# Tuning a minibinder against an archaeal JAB domain protein

The target, a JAB domain-containing protein from Archaea: MYIRKEALELILGASREIYPNEFGGMLRGTDDVIEEVLLIPGSIFGDRFASTRFDMVPIDHSIIGSVHSHPSNSFEPSGADLRYFKRLGKIHLIVRKPYGSIVDIAAYDRGGKRISLEPKNR

The starting 68-residue minibinder: RRLDDRSLRRIARRILREVRRNGRLVVVRDRLSLEEQIRLIRLLRELPREFGLEPAPYAIRLARFFEQ

Folding the sequences together gives this model.
């Protein structure tokens, strides 16, 4: 799985900016490339992605998954995260402290299995 | 050339008004640097509290990837 550098940098920067609150969003892209992030404002007050908030996001084949940050040094999915992954698309990112580079991001498939994530310079 | 705080707050207010009026998805069409987008995200969290508004349960698309 690839991620465009602009999306990668926005995820890292936004996660740092709103710490200790959780950053969250949806991922737009293709089967191979994460191209951009849509913000879901319901995460502004530390709320997790609730399934009810996704009925407010326009349905589009280009919505491929989700992203959220942990306010900790772990990108391990919680039980709640795994339940969301089953519902929210095929790719899921978790971002951990210190939100410094791609090494602080873990990518998971719908089943919560770790998958590769690499930057795309274009 | 960086936008100052007043300009970013004006953009954030416009976005929040559009969310309230139009619902589901607001596309930010302003050309913003990465730093300005990150600062805008903080403003979009803080401004509803300043005005006594609930955070909208809607998606906001800040990146102008499709407009460039």
């Amino acid at each position: 799985m690839y991620i465009r550098k602009e999306a990668l940098e926005l995820i890292l920067g936004a996660s740092r900016e709103i710490y200790p609150n959780e950053f969250g969003g949806m991922l737009r892209g293709t089967d191979d490339v994460i191209e951009e992030v849509l913000l879901i404002p319901g995460s502004i007050f530390g709320d997790r992605f609730a399934s009810t908030r996704f009925d407010m996001v326009p349905i589009d084949h280009s919505i491929i998954g989700s992203v959220h940050s942990h306010p900790s040094n772990s990108f391990e999915p919680s039980g709640a995260d795994l339940r969301y992954f089953k519902r929210l698309g095929k790719i899921h990112l978790i971002v951990r402290k210190p939100y410094g580079s791609i090494v602080d991001i873990a990518a998971y498939d719908r089943g919560g299995k770790r998958i590769s994530l690499e930057p795309k310079n274009r | 050339r960086r936008l100052d705080d007043r300009s970013l707050r004006r953009i954030a207010r416009r976005i929040l008004r559009e969310v309230r009026r139009n619902g589901r998805l607001v596309v930010v069409r302003d050309r913003l640097s990465l730093e300005e987008q990150i600062r805008l995200i903080r403003l979009l969290r803080e401004l509803p509290r300043e005005f006594g508004l609930e955070p909208a349960p809607y998606a906001i698309r800040l990146a102008r990837f499709f407009e460039q």

The target site includes a helical face running from Glu6 to Ile18, strands bearing Arg28, Glu36, Leu38 and Leu39, and surrounding loops. The binder lays its second helix against the helical face and pairs its second strand with the backbone of target Leu39. Every structure and binding change here is computed by a model, and none is measured.

## 1. I38E

In the model, does I38E tighten or loosen the complex? It loosens it greatly, and the starting design remains the running best.

Binder Ile38 rests on target Gly13 and Glu17, while the mutant has no reliable pose. Glycine leaves room for a neighboring hydrophobic side chain, and a carboxylate there would probably be partly buried and repelled by Glu17.

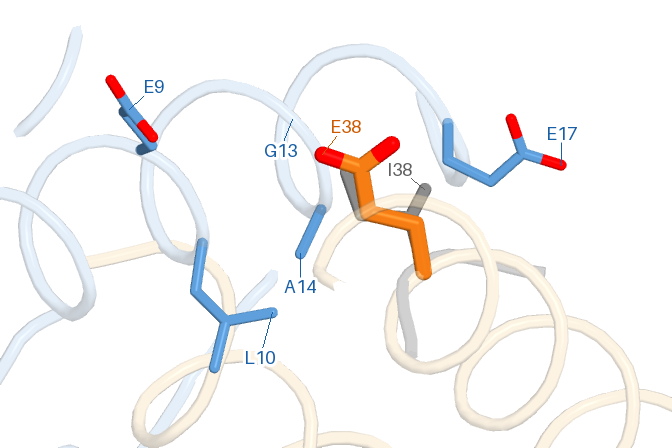
I38E laid onto the earlier pose near target Gly13 and Glu17, with the old side chain gray, the new one orange and target residues blue. Only one of the repeated predictions is pictured each time, with dashes for its possible hydrogen bonds; the text follows the consensus of the predictions, so the two can differ.

## 2. P48V + R49P + A63P + R64P

How does predicted binding shift, if at all, with P48V + R49P + A63P + R64P? It shifts upward, and this mutant becomes the running best.

Binder Ala63 only grazes target Glu36, and none of the four new residues holds a steady contact. The contacts do not explain the gain. Rearranging prolines may favor a suitable backbone shape, but no single mutation can be credited.

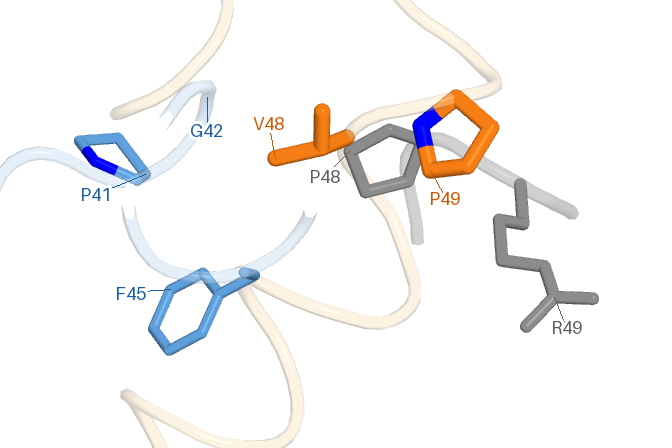
P48V and R49P with target Pro41, Gly42 and Phe45.

## 3. R24P + R42K + V48I + E67R

Could R24P + R42K + V48I + E67R boost affinity? No, the model expects weaker binding, so the running best stands.

Binder Lys42 keeps the arginine's salt bridge to target Glu17. Binder Pro24 settles on target Pro58, binder Ile48 reaches target Pro41 and Phe45, and binder Arg67 brushes target Glu6. These added contacts leave the decline unexplained.

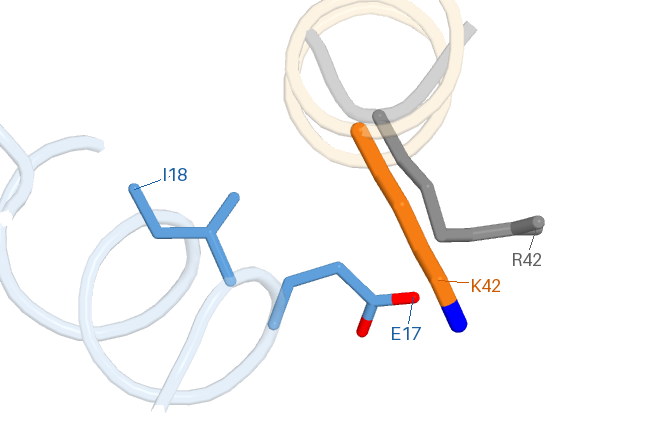
R42K with target Glu17 and Ile18.

## 4. I60V + R61Q

Assume I60V + R61Q is introduced: is binding predicted to drop? Yes, steeply, and the pair is set aside.

Binder Val60 retains isoleucine's packing and backbone hydrogen bond with target Leu39. Binder Gln61 trades the arginine's salt bridge to target Glu36 for hydrogen bonds to target Arg28 and Glu36. Both the lost charge and the smaller side chain at 60 could contribute.

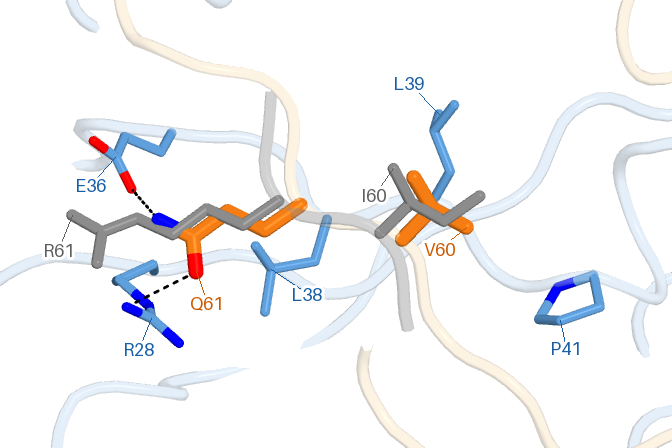
R61Q and I60V with target Arg28, Glu36, Leu38 and Leu39.

## 5. R24N + R61G

Is R24N + R61G a good or bad idea for predicted binding? A bad one: modelled affinity falls, and neither mutation is kept.

Binder Asn24 leans more fully on target Pro58, but binder Gly61 gives up the salt bridge to target Glu36 and most of the packing on target Leu38. Arginine seems useful here despite the nearby positive charge of target Arg28. This drop is smaller than mutant 4's, hinting that lost charge is only part of that result.

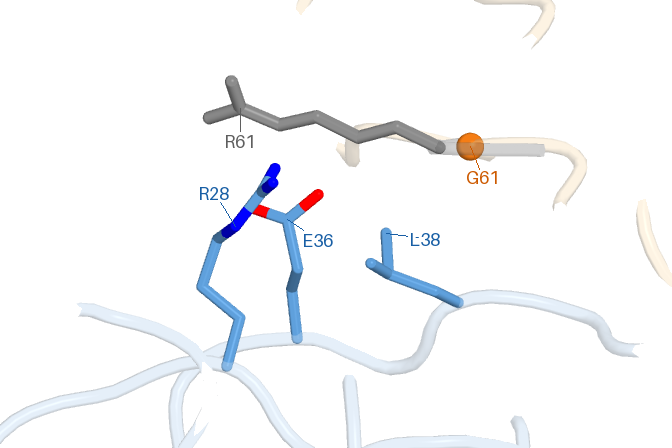
R61G with target Arg28, Glu36 and Leu38.

## 6. Q37S + R45A

Does Q37S + R45A tighten or loosen the modelled complex? Neither; it is about the same, and the running best stays.

Binder position 37 skims target Leu10 either way. Binder Arg45 hydrogen-bonds to target Asn21 and the backbone of target Phase-adjacent loop residue Phe45, whereas alanine simply packs on target Ile44. New contacts, including binder Ile41 with target Leu10 and Ala14, may offset the lost bonds.

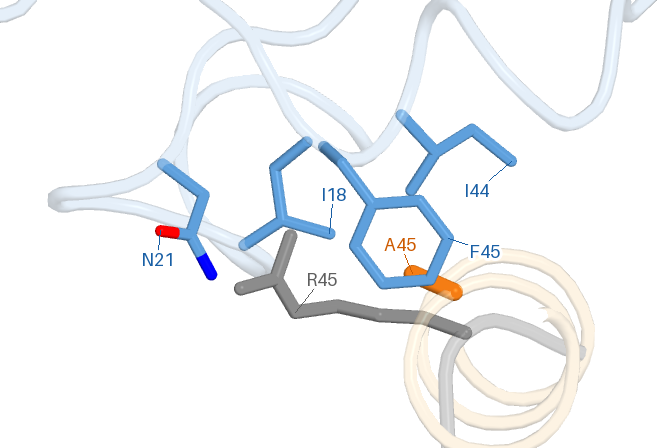
R45A with target Ile18, Asn21, Ile44 and Phe45.

## 7. R24Q + R45L + L62D + E67H

Which way does computed binding move with R24Q + R45L + L62D + E67H? It moves sharply downward, so the running best is unchanged.

The model cannot place this mutant confidently. Binder positions 24 and 67 have little contact to lose, and mutant 6 manages without Arg45. Suspicion falls on L62D, which puts a charge where leucine packs on target Leu10 and Leu39, though it is not tested alone.

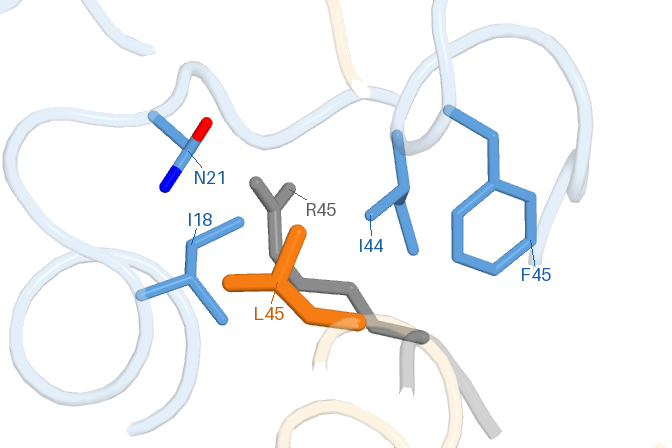
R45L with target Ile18, Asn21, Ile44 and Phe45.

## 8. L44S

Could L44S strengthen binding? No, it is predicted to weaken binding greatly and is discarded.

Binder Leu44 makes only glancing contact with target Leu39 and Phe45, yet the serine mutant has no dependable pose. Such light contact hardly explains the result. The leucine may instead support the binder's own core, holding its second helix in place.

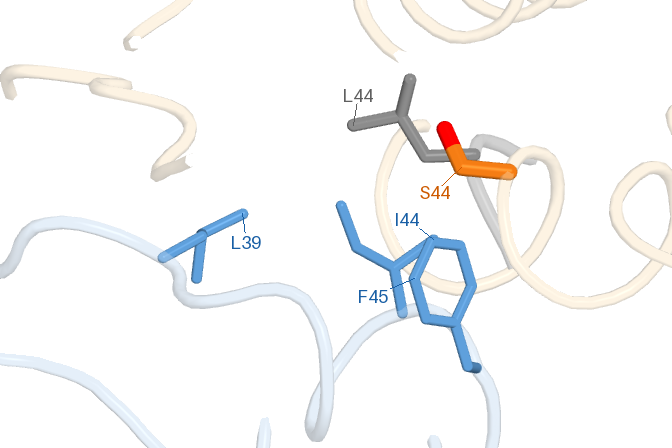
L44S with target Leu39, Ile44 and Phe45.

## 9. R42H

Suppose R42H is made: is binding predicted to drop? Yes, it is, so arginine stays.

Binder His42 still packs on target Glu17, but the salt bridge is gone. Histidine is shorter and mostly uncharged at neutral pH, so this single mutation suggests that the acid prefers a long, positive partner.

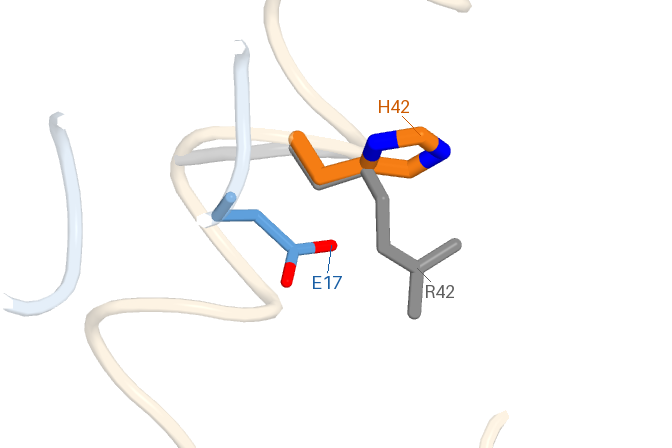
R42H with target Glu17.

## 10. I60E

Is I60E good or bad for modelled affinity? Very bad, and the running best stands.

Binder Ile60 packs on target Leu39 and hydrogen-bonds to its backbone; with glutamate, no convincing pose emerges. Glutamate could make the same backbone bond, so the likely trouble is a charge in a hydrophobic spot, along with a weaker preference for strands.

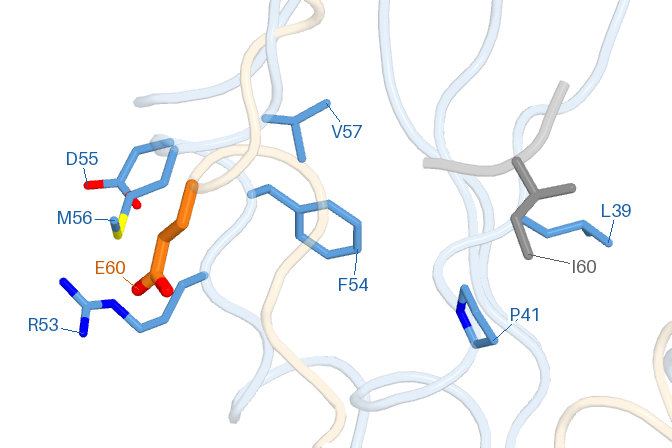
I60E laid onto the earlier pose near target Leu39, Pro41 and Val57.

## 11. L44I + F66Y

In the model, does L44I + F66Y tighten or loosen the complex? Neither to any clear degree, and the pair is not adopted.

Binder Ile44 brushes target Pro41 instead of Leu39 and Phe45, while binder position 66 still has no steady contact. Set beside L44S, this suggests that position 44 needs aliphatic bulk more than any particular target contact.

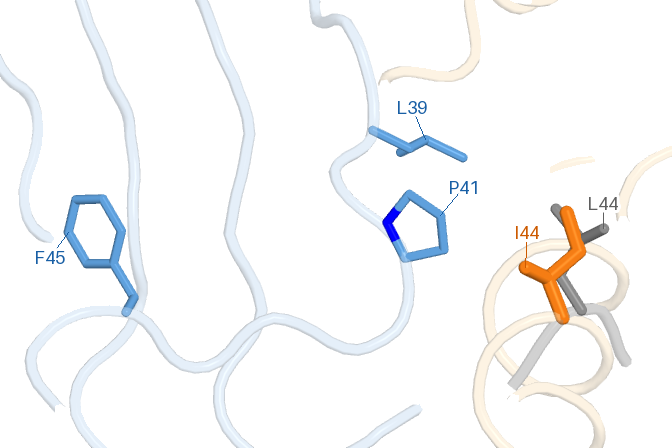
L44I with target Leu39, Pro41 and Phe45.

## 12. L62I + E67Y

How does predicted binding shift with L62I + E67Y? It hardly shifts, and the running best remains.

Binder Ile62 keeps the leucine's contact with target Leu39 but loses target Leu10, which binder Ile41 picks up. Binder Tyr67 finds no lasting partner. The hydrophobic patch appears to accept either aliphatic shape at 62.

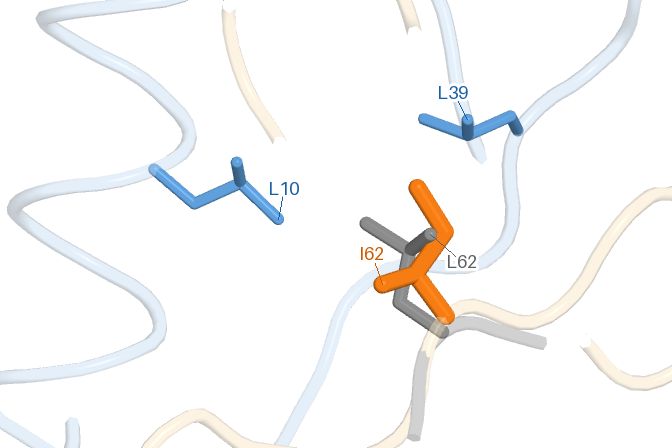
L62I with target Leu10 and Leu39.

## 13. L34K

Could L34K boost affinity? Yes, the model expects a gain, and this mutant becomes the running best.

Binder Leu34 packs on target Glu9 and Leu10. Lysine still lies against Glu9 and adds a salt bridge to it, while binder Ile41 gains contact with target Leu10 and Ala14. Those Ile41 contacts also appear in mutants 6 and 11 without benefit, so the charge pair is the likelier cause.

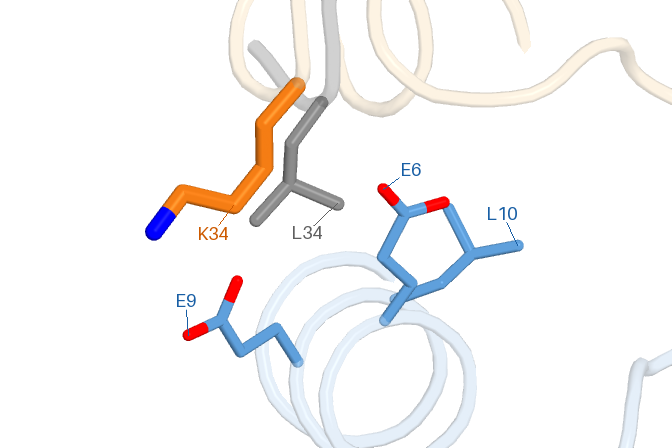
L34K with target Glu6, Glu9 and Leu10.

## 14. S33T + P57G

Assume S33T + P57G is introduced: is binding predicted to drop? No, it is predicted to rise, making this the running best.

Binder position 33 has no steady contact before or after. Binder Pro57 packs on target Met56, whereas glycine just grazes target Met56 and Val57. Elsewhere, binder Ile60 gains target Pro41 and binder Val48 loses target Phase45-side packing. A freer loop may let the strand seat better, but the two mutations are not separated.

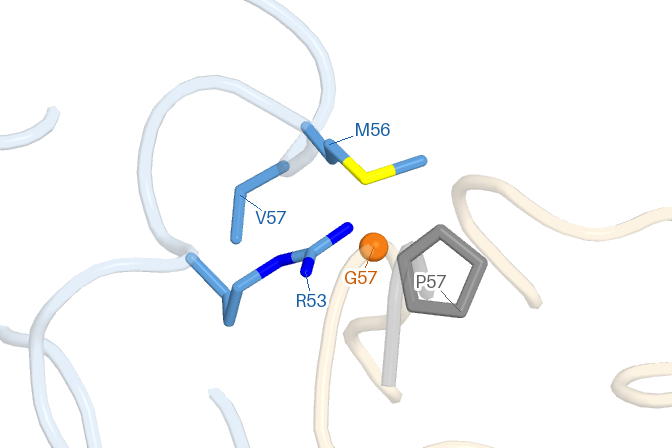
P57G with target Arg53, Met56 and Val57.

## 15. K34L + V48T + G57A + A59P

Is K34L + V48T + G57A + A59P a good or bad idea for predicted binding? A very bad one, and none of it carries forward.

Binder Leu34 forfeits the salt bridge to target Glu9. Binder Thr48 moves from target Pro41 and Gly42 to Phe45, and binder Ala57 only brushes target Ile40 and Pro41. Binder Pro59 adds contact with target Met26, though proline often distorts strands. Binder Phe65 also loses its backbone hydrogen bond to target Glu6 and its packing on target Leu10. The blame cannot be divided.

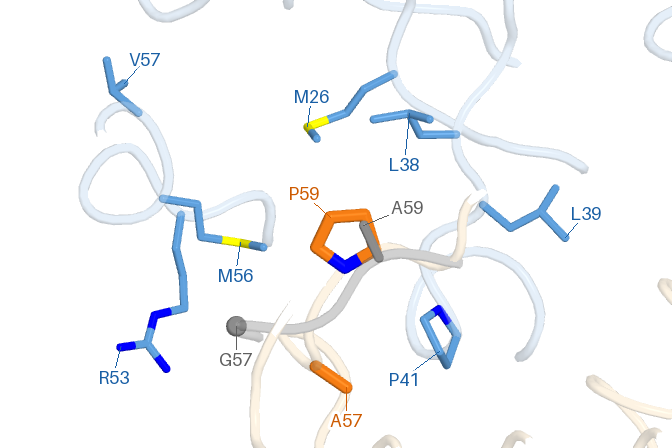
A59P and G57A with target Met26, Leu38, Pro41 and Met56.

## 16. K34L + A56S

Does K34L + A56S tighten or loosen the modelled complex? It loosens it greatly, so the running best stands.

Binder Leu34 again regains target Leu10 at the cost of the Glu9 salt bridge, and binder Phe65 again loses its hold. Binder Ala56 packs on target Arg53 and Met56, while serine scarcely reaches Met56. The loss exceeds the gain from L34K, so the serine may add to the damage.

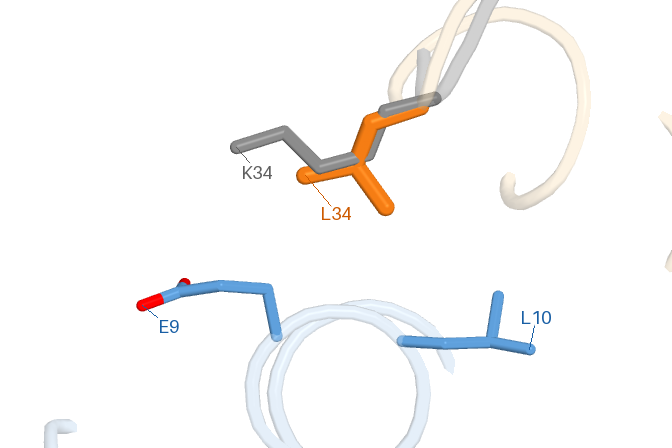
K34L with target Glu9 and Leu10.

## 17. R24K + L25F + K34E + A59I

Where does computed binding go with R24K + L25F + K34E + A59I? It goes down, and the mutant is passed over.

Binder Lys24 moves from target Pro58 to Met56, binder Phe25 makes only light contacts, and binder Ile59 adds packing on target Val57. Binder Glu34 now faces target Glu9, replacing attraction with likely repulsion. That fits the other results at 34, although the accompanying mutations obscure its share.

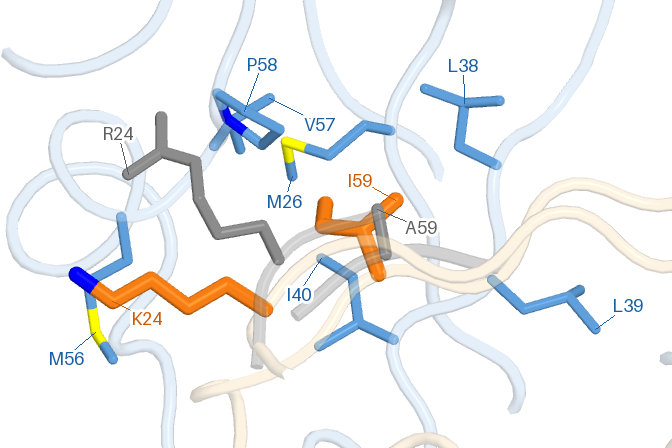
A59I and R24K with target Leu38, Met56, Val57 and Pro58.

## 18. L16I + L44F + Y58F + R61Y

Could L16I + L44F + Y58F + R61Y improve binding? No, the prediction is far weaker, and the running best is kept.

No trustworthy pose remains to inspect. Binder Leu16, Leu44 and Tyr58 touch the target only lightly beforehand. Tyrosine at 61 cannot form the salt bridge to target Glu36, and phenylalanine at 44 may crowd the binder's core, but either explanation is tentative.

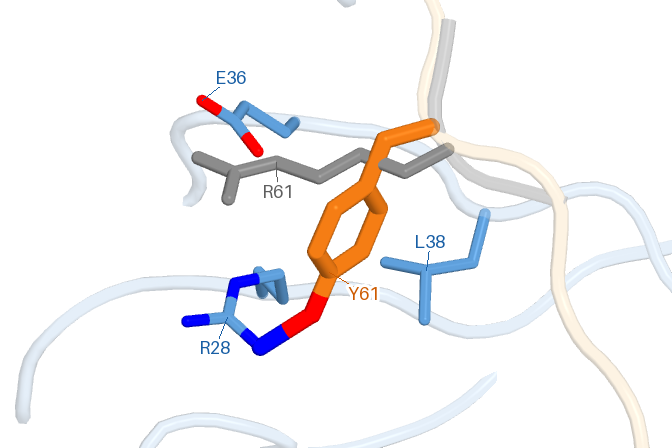
R61Y with target Arg28, Glu36 and Leu38.

## What the target wants

The best design overall is mutant 14: RRLDDRSLRRIARRILREVRRNGRLVVVRDRLTKEEQIRLIRLLRELVPEFGLEPAGYAIRLPPFFEQ

It carries S33T + L34K + P48V + R49P + P57G + A63P + R64P. Its modelled interface is confident, and its predicted binding is far stronger than the starting design's.

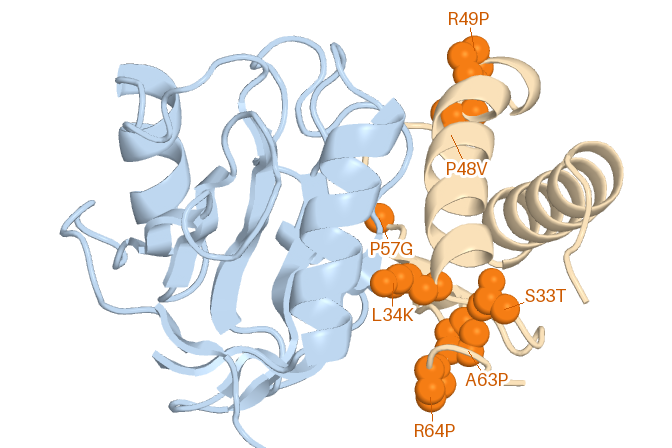
The final complex, with the target pale blue, the binder pale orange and side chains that differ from the start as orange spheres.

The predictions favor long, positive side chains opposite three target acids: binder Lys34 at Glu9, Arg42 at Glu17 and Arg61 at Glu36. Single mutations support the first two, while the evidence for the third comes from combinations.

Between these charges, the model favors a hydrophobic center. Binder Ile38 covers target Gly13, and binder Ile41 packs on target Leu10, Ala14, Phe23 and Leu39. Binder Ile60 pairs with target Leu39, helped by leucine or isoleucine at 62. Either of those also suits binder position 44, while the hydrogen bonds of binder Arg45 appear dispensable.

The predictions argue against acids at binder positions 38 and 60, and probably 34 and 62, against serine at 44, and against giving up any of the three salt bridges.